Sequence changes in a minibinder against a 3CxxC-type domain protein

The target is a 3CxxC-type domain-containing protein from Euteleosteomorpha, or possibly one domain of it. Its binding site is a largely hydrophobic face of beta strands, bordered by an acidic loop and the N-terminal helix.

Target sequence: MEPLDWKRIFQEEAKTLHHAHTWQLLFDDTITPDLPNPGWQKYIRNTSARFRCTLCGRTWPSNRVMVTFHMQLISNMGFVKVRPLRQNCKRCKNAPMVKPSVEFDNIKILMENLIEKIKIKCYNEKRDSSHKPFRSQEVKSPHEPDHCEGCKLGICTKV

Starting binder, 71 residues: QQKEATPAELIDLMDELMLSAYETDDPERRQFYRQLYERLFDAFKQGASSSELYRLMEEIRREKREFDAQQ

Here is the predicted structure of the unmutated complex.
Amino acid sequence: MEPLDWKRIFQEEAKTLHHAHTWQLLFDDTITPDLPNPGWQKYIRNTSARFRCTLCGRTWPSNRVMVTFHMQLISNMGFVKVRPLRQNCKRCKNAPMVKPSVEFDNIKILMENLIEKIKIKCYNEKRDSSHKPFRSQEVKSPHEPDHCEGCKLGICTKV
Amino acid sequence: QQKEATPAELIDLMDELMLSAYETDDPERRQFYRQLYERLFDAFKQGASSSELYRLMEEIRREKREFDAQQ
């Protein structure tokens, strides 16, 4: 799923916000997952995705893909910065980190959970802290921390 | 007849810049688009007026068009 699909799904789920603020989701791979800038709230979640190496074309699935969200309401506009964390190919020497491809159902689950977190963190609504689990896929290979951006950043621990 | 940025126009340009940065693998292009975004976001965060934002957005659009045309 491409970034425009994430933004479309976000806008659909944001309709459940009953406030007059405009919210936008922006892709930003420079945010530091655990250390939001002052005034920003963080939300980090695991999902399932597939990857494709840009050097050799190898693809691999993973059920351990961290997605970082930073959210802030500024001057009556809501901002979400999203950074899906990357992986690289275990077979290629010096393979570049590549973006995850997340299926529609899991993007929708991420956005539903994100909107609930926005209500809690940005609007002070009292809500259950429960969230909808992502849909996993079959993964035969063990997770390899050296090829996972999230693990290198210390994010892939327990969420 | 003052030329002023609307919230929607501001958000649309921020989104265009950040998406352009996110989708390219060229470090030079990525840095260029991020620099444009940071100028706009910082001005907004520091309370620039709608007229100031409008003028900055026109400048940013022109710079992006010129950069993209070189490619």
């Amino acid at each position: 799923m491409e970034p425009l699909d994430w933004k479309r799904i976000f806008q659909e789920e944001a309709k459940t916000l009953h406030h007059a603020h405009t919210w936008q989701l922006l892709f930003d791979d420079t945010i530091t997952p655990d250390l939001p800038n002052p005034g920003w709230q963080k939300y980090i979640r695991n999902t399932s995705a597939r990857f494709r190496c840009t050097l050799c074309g190898r693809t691999w699935p993973s059920n351990r893909v961290m997605v970082t969200f930073h959210m802030q309401l500024i001057s009556n506009m809501g901002f979400v910065k999203v950074r899906p964390l990357r992986q690289n190919c275990k077979r290629c020497k010096n393979a570049p980190m590549v973006k995850p491809s997340v299926e529609f159902d899991n993007i929708k689950i991420l956005m539903e959970n994100l909107i609930e977190k926005i209500k809690i963190k940005c609007y002070n609504e009292k809500r259950d802290s429960s969230h909808k689990p992502f849909r996993s896929q079959e993964v035969k290979s063990p997770h390899e921390p050296d090829h996972c951006e999230g693990c290198k950043l210390g994010i892939c621990t327990k969420v | 007849q003052q030329k002023e940025a609307t919230p929607a126009e501001l958000i649309d340009l921020m989104d265009e810049l950040m998406l352009s940065a996110y989708e390219t693998d060229d470090p030079e292009r990525r840095q260029f688009y991020r620099q444009l975004y940071e100028r706009l976001f910082d001005a907004f965060k520091q309370g620039a007026s709608s007229s100031e934002l409008y003028r900055l957005m026109e400048e940013i659009r022109r710079e992006k068009r010129e950069f993209d045309a070189q490619q």

Two binder helices cover the site. Helix 1 runs from target M77 and F79 across L26 to F27 and K99. Helix 2 brings arginines to the target's acidic D28 and D29, and phenylalanines to the patch around target I74 and F79. All structures here are computed, and the effect of each change is inferred from a model's assessment of the interface, not measured. Each design is compared with the parent sequence, meaning the best one so far.

Design 1 makes the change R30Q in helix 2 and is predicted to leave binding about the same. Binder R30 forms a salt bridge with target D29 but also lies near the positive target R86. Neutral glutamine makes no steady contact, so the lost attraction and the relieved repulsion may offset each other. The starting sequence remains the parent.

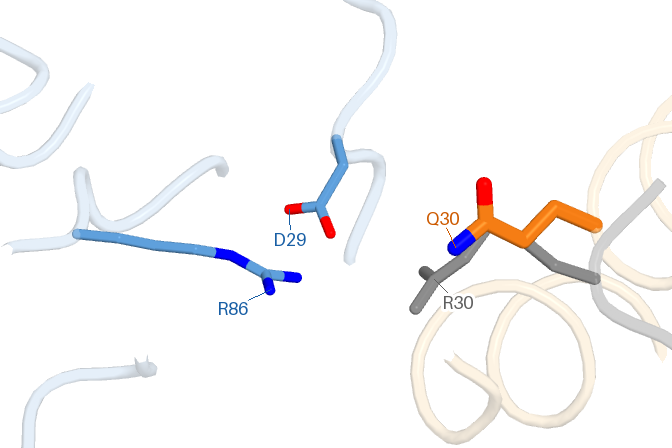
R30Q beside target D29 and R86, with the old side chain in gray, the new one in orange and target residues in blue. The close-ups each come from a single predicted structure, whose polar contacts are dashed; some don't hold up in repeat predictions, and the text doesn't count them.

Design 2 combines D15Y and Y22A in helix 1, and predicted binding diminishes sharply. In the parent, binder D15 pairs with target K7 and lies against L26, while binder Y22 touches target P3, F27, D29 and K99 and makes a backbone hydrogen bond with K99. The changes remove a complementary charge and a large ring together. The binder can no longer be placed reliably, and either change could be responsible.

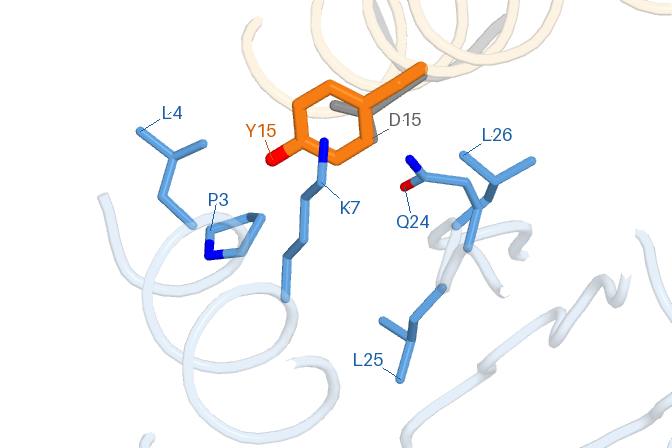
D15Y with target P3, L4, K7, Q24, L25 and L26.

Design 3, M18R in helix 1, is predicted to diminish binding greatly. Binder M18 rests against target D28, which might seem a natural partner for arginine, but no dependable bound arrangement emerges. The position also faces the hydrophobic target L26 and may be too enclosed for a long, charged side chain.

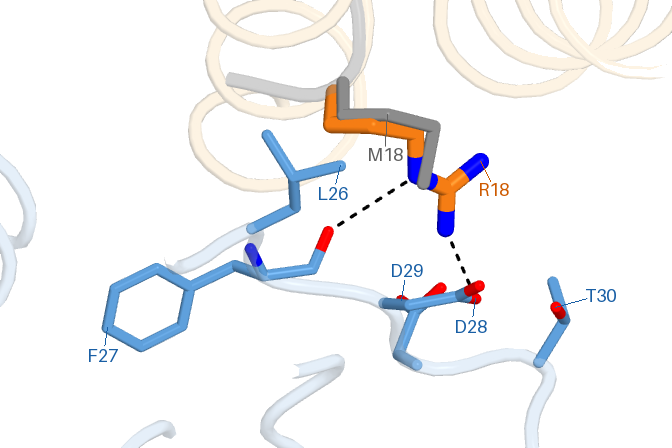
M18R next to the target stretch from L26 to T30.

Design 4 carries M18L, which gives a large predicted boost to binding. Where methionine meets target D28, leucine sits against target L26. A compact hydrophobic side chain probably fits this strand better, enough to outweigh the loss of contacts from binder P7, I11 and Y37 to target M77, T22 and L26, respectively. This design becomes the parent sequence.

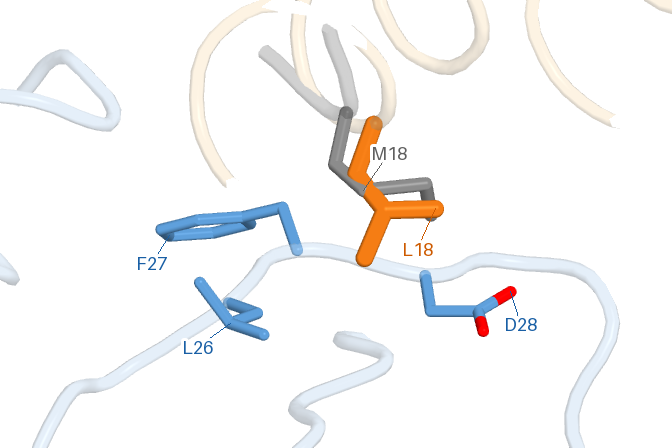
M18L with target L26, F27 and D28.

Design 5 pairs R34A with F41L in helix 2, and binding is predicted to diminish steeply. Binder R34 forms a salt bridge with target D28 and a hydrogen bond with T30, whereas alanine only grazes T30. Binder F41 spans target W40, I74 and F79, of which leucine reaches only F79. Polar and hydrophobic contacts are lost together, so this design cannot apportion the cost.

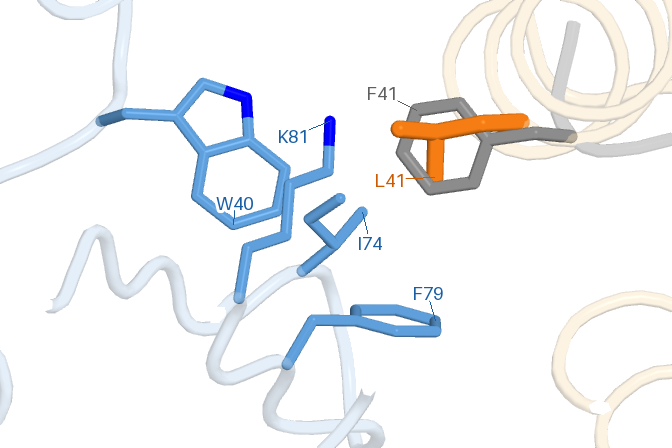
F41L with target W40, I74, F79 and K81.

In design 6, I11L and M14G in helix 1 greatly diminish predicted binding. Binder L11 keeps the isoleucine's contacts with target Q24, M77 and F79, adding T22 and a backbone hydrogen bond with Q24. Glycine at 14 gives up the methionine's contact with target F79 and may loosen the helix. That is a plausible cause, but neither change is tested alone, and the added contacts at 11 need not be favorable.

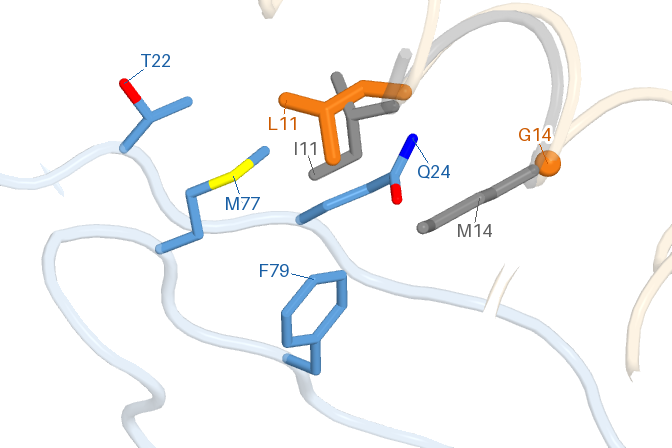
I11L and M14G with target T22, Q24, M77 and F79.

Design 7 makes F41L alone and is predicted to diminish binding severely. Leucine holds none of the ring's contacts with target W40, I74 and F79, and the salt bridge from binder R30 to target D29 also disappears. Hydrophobicity alone seems insufficient here: the patch probably needs the reach and broad face of phenylalanine.

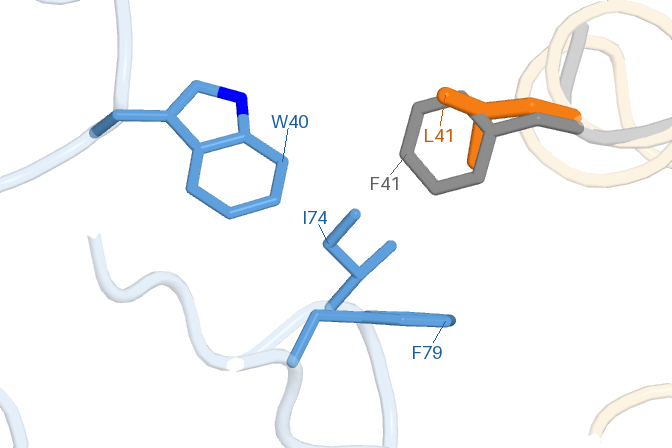
F41L with target W40, I74 and F79.

Design 8 joins E23L in helix 1 to F41L, and predicted binding again falls far below that of the parent. Binder E23 only brushes target P3 and K99, while L23 settles against P3, as does the neighboring binder Y22. These gains do not compensate for the other end of the interface, where L41 has no steady partner and binder F44 loses target F79.

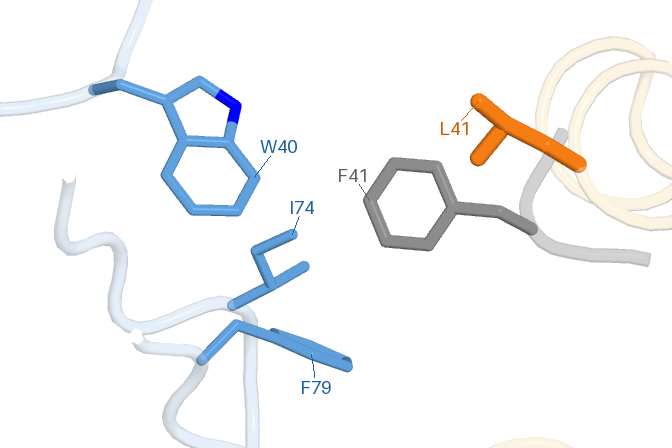
F41L in the design that also carries E23L, with target W40, I74 and F79.

With Y22H, design 9 is predicted to diminish binding heavily. The parent's tyrosine lies against target F27, D29 and K99 and has the backbone hydrogen bond with K99. With histidine, the modelled placement is too uncertain for contacts to be read. The smaller, more polar ring may cover this surface poorly.

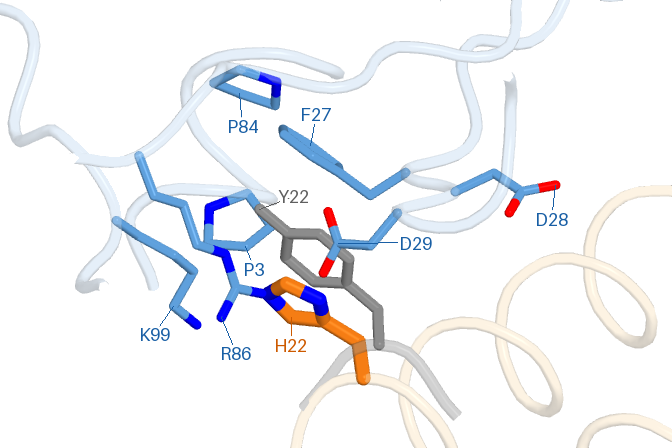
Y22H among target P3, F27, D28, D29, P84, R86 and K99.

Design 10 introduces L18Y, and predicted binding is much diminished. In place of the parent's fit between binder L18 and target L26, there is no trustworthy model of the complex. Taken with the methionine and arginine results, this suggests a space suited to a modest nonpolar side chain and too tight for tyrosine.

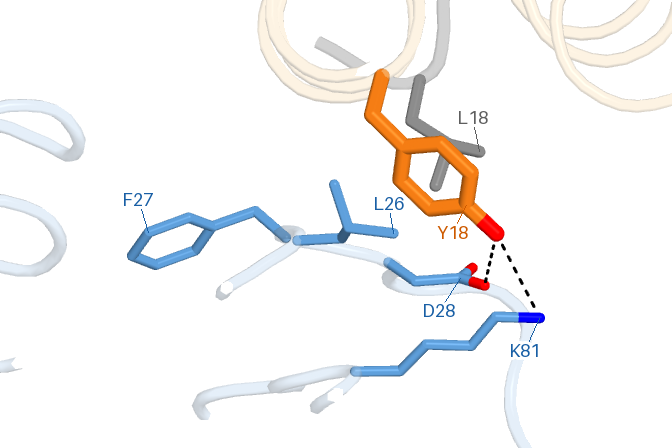
L18Y with target L26, F27, D28 and K81.

Design 11, Y22I, is predicted to diminish binding by a wide margin. Isoleucine still touches target F27 but loses D29 and K99, including the hydrogen bond. A short, branched side chain apparently cannot span these target residues as tyrosine does.

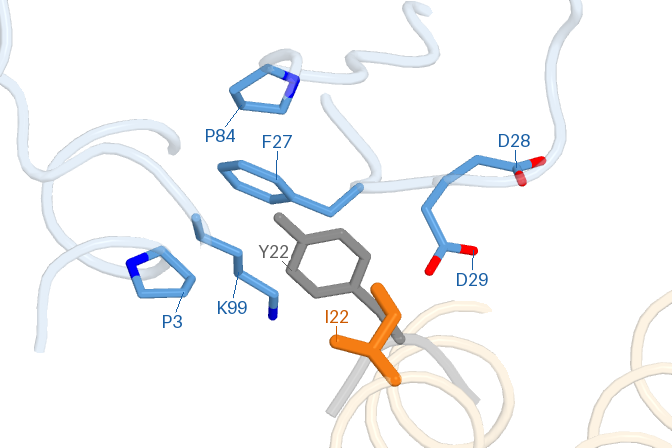
Y22I with target P3, F27, D28, D29, P84 and K99.

Design 12 carries Y22W, which diminishes predicted binding, though less than histidine or isoleucine does. Tryptophan retains target F27, D29 and K99 and the backbone hydrogen bond, and adds P84. Binder L19 also gains target K7. The contacts do not explain the decline, although the larger ring may fit less comfortably than tyrosine.

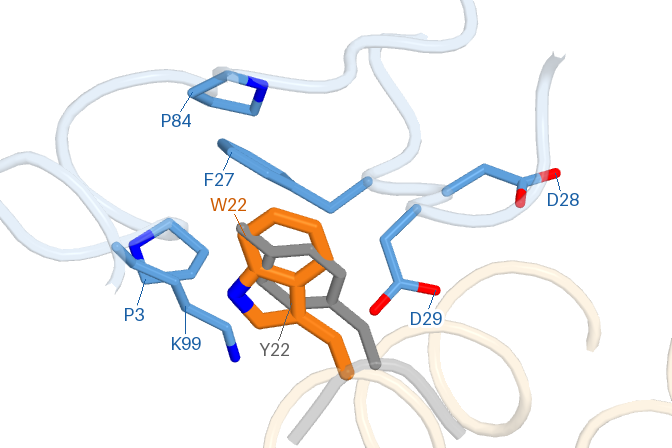
Y22W with target P3, F27, D28, D29, P84 and K99.

Design 13 combines L19S in helix 1 with F41I, and binding is predicted to diminish sharply. Binder position 19 trades a nonpolar contact with target P3 for a hydrogen bond with K7. I41 loses hold of the target's hydrophobic patch, and binder M14, R30 and F44 lose target F79, D29 and I74, respectively. This agrees with a need for the ring at 41, though the serine may share the cost.

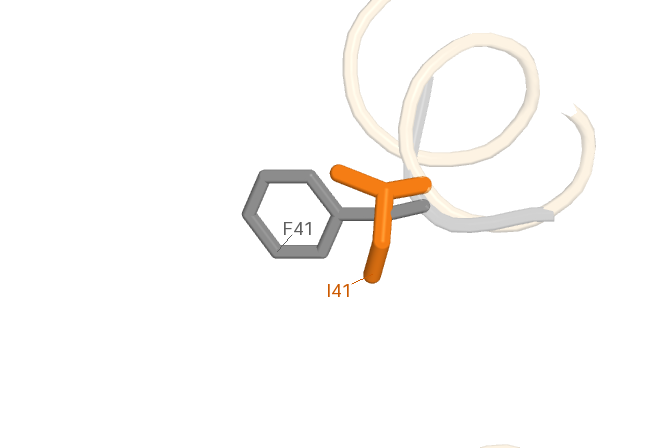
F41I with the old binder laid onto the new pose and no target residue near enough to be drawn.

In design 14, R34S is predicted to diminish binding. Serine lacks the salt bridge to target D28 and the hydrogen bond to T30, which it scarcely reaches. Binder Y22 gains target P3 and P84, and binder Y37 gains K81, without making up the difference. In this parent, so small a side chain may replace too little of what arginine offers the loop, though the cost need not come from charge.

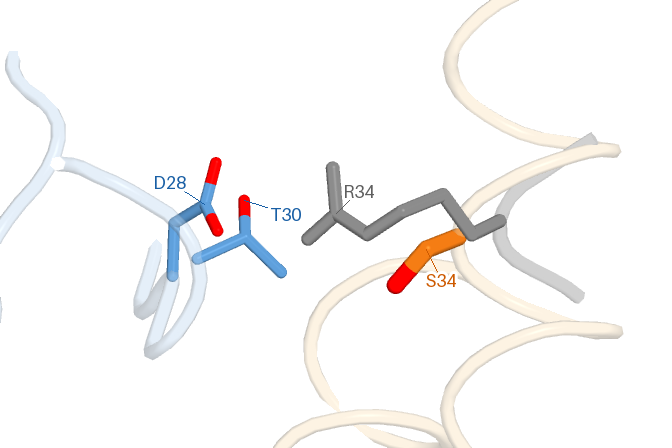
R34S with target D28 and T30.

Design 15 makes L13I in helix 1 and R30K in helix 2, which together are predicted to boost binding. Neither residue at binder position 13 has a steady target contact, and lysine keeps the arginine's salt bridge with target D29. The contacts therefore leave the gain unexplained, and neither change can be credited alone. Both join M18L in the parent sequence.

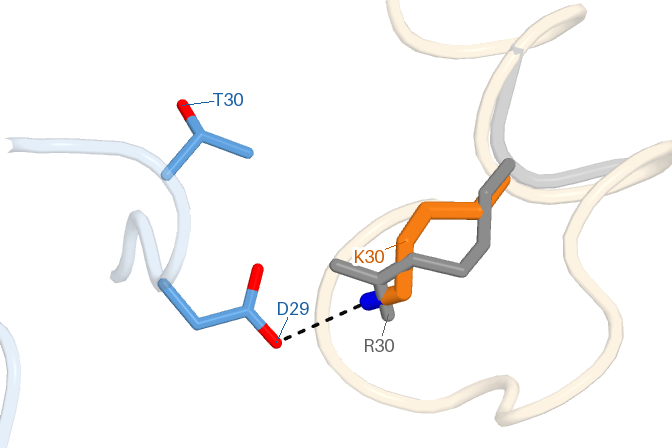
R30K with target D29 and T30.

Design 16 introduces I11G, and predicted binding gets a boost. Isoleucine lies against target Q24 and M77, which glycine hardly touches, but binder P7 gains target T22 and binder F44 gains S75. Glycine usually costs helix stability, yet removing bulk here may let neighboring residues settle closer to the strands. I11G is carried into the parent sequence.

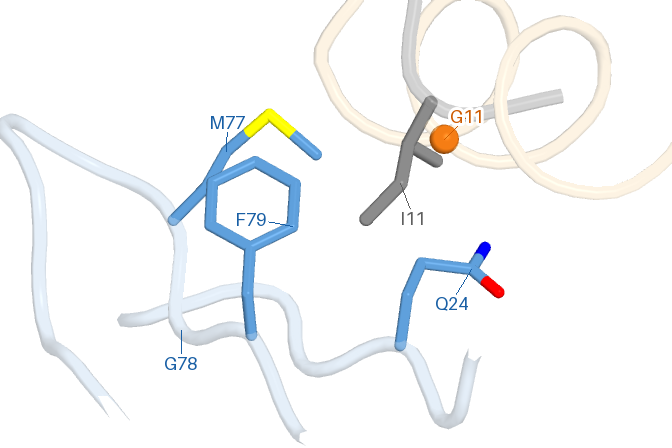
I11G with target Q24, M77, G78 and F79.

Design 17, Y37F in helix 2, leaves predicted binding essentially unchanged. Tyrosine skims target L26 and K81, while phenylalanine makes fuller contact with L26. Binder K45 picks up target I74 as binder F44 loses S75. The hydroxyl seems to matter little, and the parent keeps Y37.

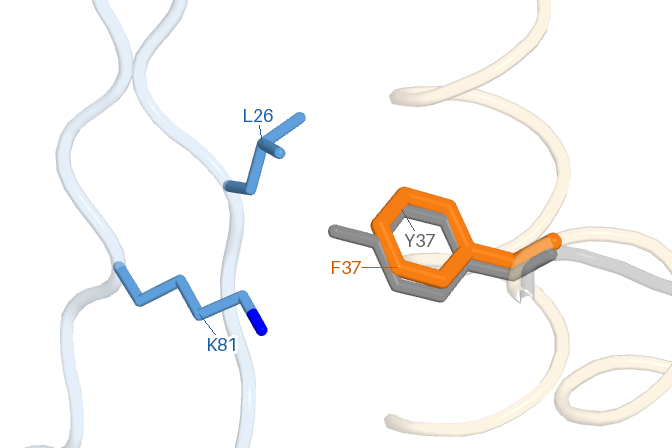
Y37F with target L26 and K81.

Design 18 makes R34N, with no appreciable effect on predicted binding. Asparagine loses the salt bridge with target D28 and the hydrogen bond with T30, while binder Y37 gains target K81. Serine shows much the same pattern, so the contacts do not account for the different outcomes. Either the side chain or the newer parent could matter, and the salt bridge appears dispensable here. The change is not kept.

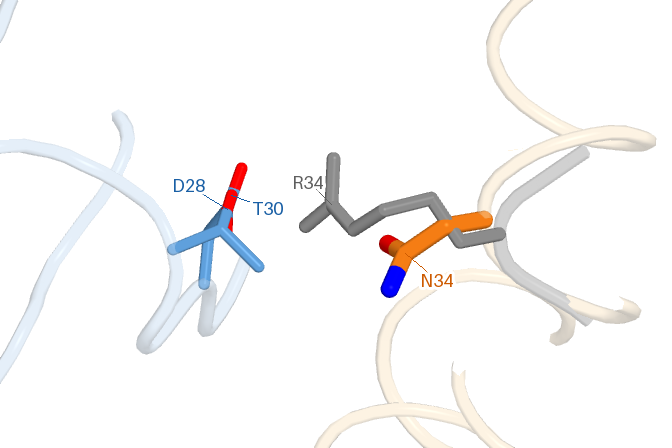
R34N with target D28 and T30.

The best sequence overall is design 16, which carries I11G, L13I, M18L and R30K and is predicted to bind far better than the starting binder.

Final sequence: QQKEATPAELGDIMDELLLSAYETDDPERKQFYRQLYERLFDAFKQGASSSELYRLMEEIRREKREFDAQQ

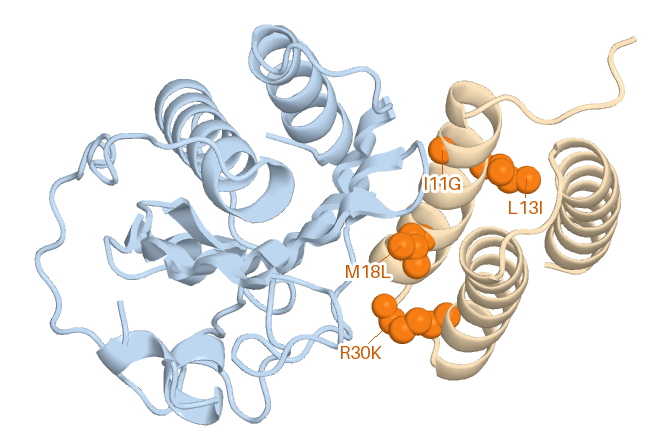
The final complex, with the target in pale blue, the binder in pale orange and side chains that differ from the start as orange spheres.

Against this target, the predictions favor aromatic anchors on either side of a compact hydrophobic residue. Binder position 41 prefers phenylalanine against target W40, I74 and F79. Position 22 prefers tyrosine against target F27, D29 and K99, with a backbone hydrogen bond to K99. Between them, position 18 prefers leucine against target L26. Binder P7, L10, M14 and F44 extend the nonpolar cover around target M77 and F79, while binder D12, D15 and L19 meet target Q24, K7 and P3, respectively, though none of these is tested alone.

At the acidic loop, the favored design pairs binder K30 with target D29 and binder R34 with target D28, but glutamine at 30 and asparagine at 34 are each tolerated in the parent tested. Glycine is favored over isoleucine at 11, and position 37 accepts tyrosine or phenylalanine. The predictions argue against aliphatic replacements at 41, histidine, isoleucine or tryptophan at 22, arginine or tyrosine at 18, and serine at 34. They also caution against adding bulk simply to gain contacts, since a side chain that touches more of this target does not reliably improve modelled binding.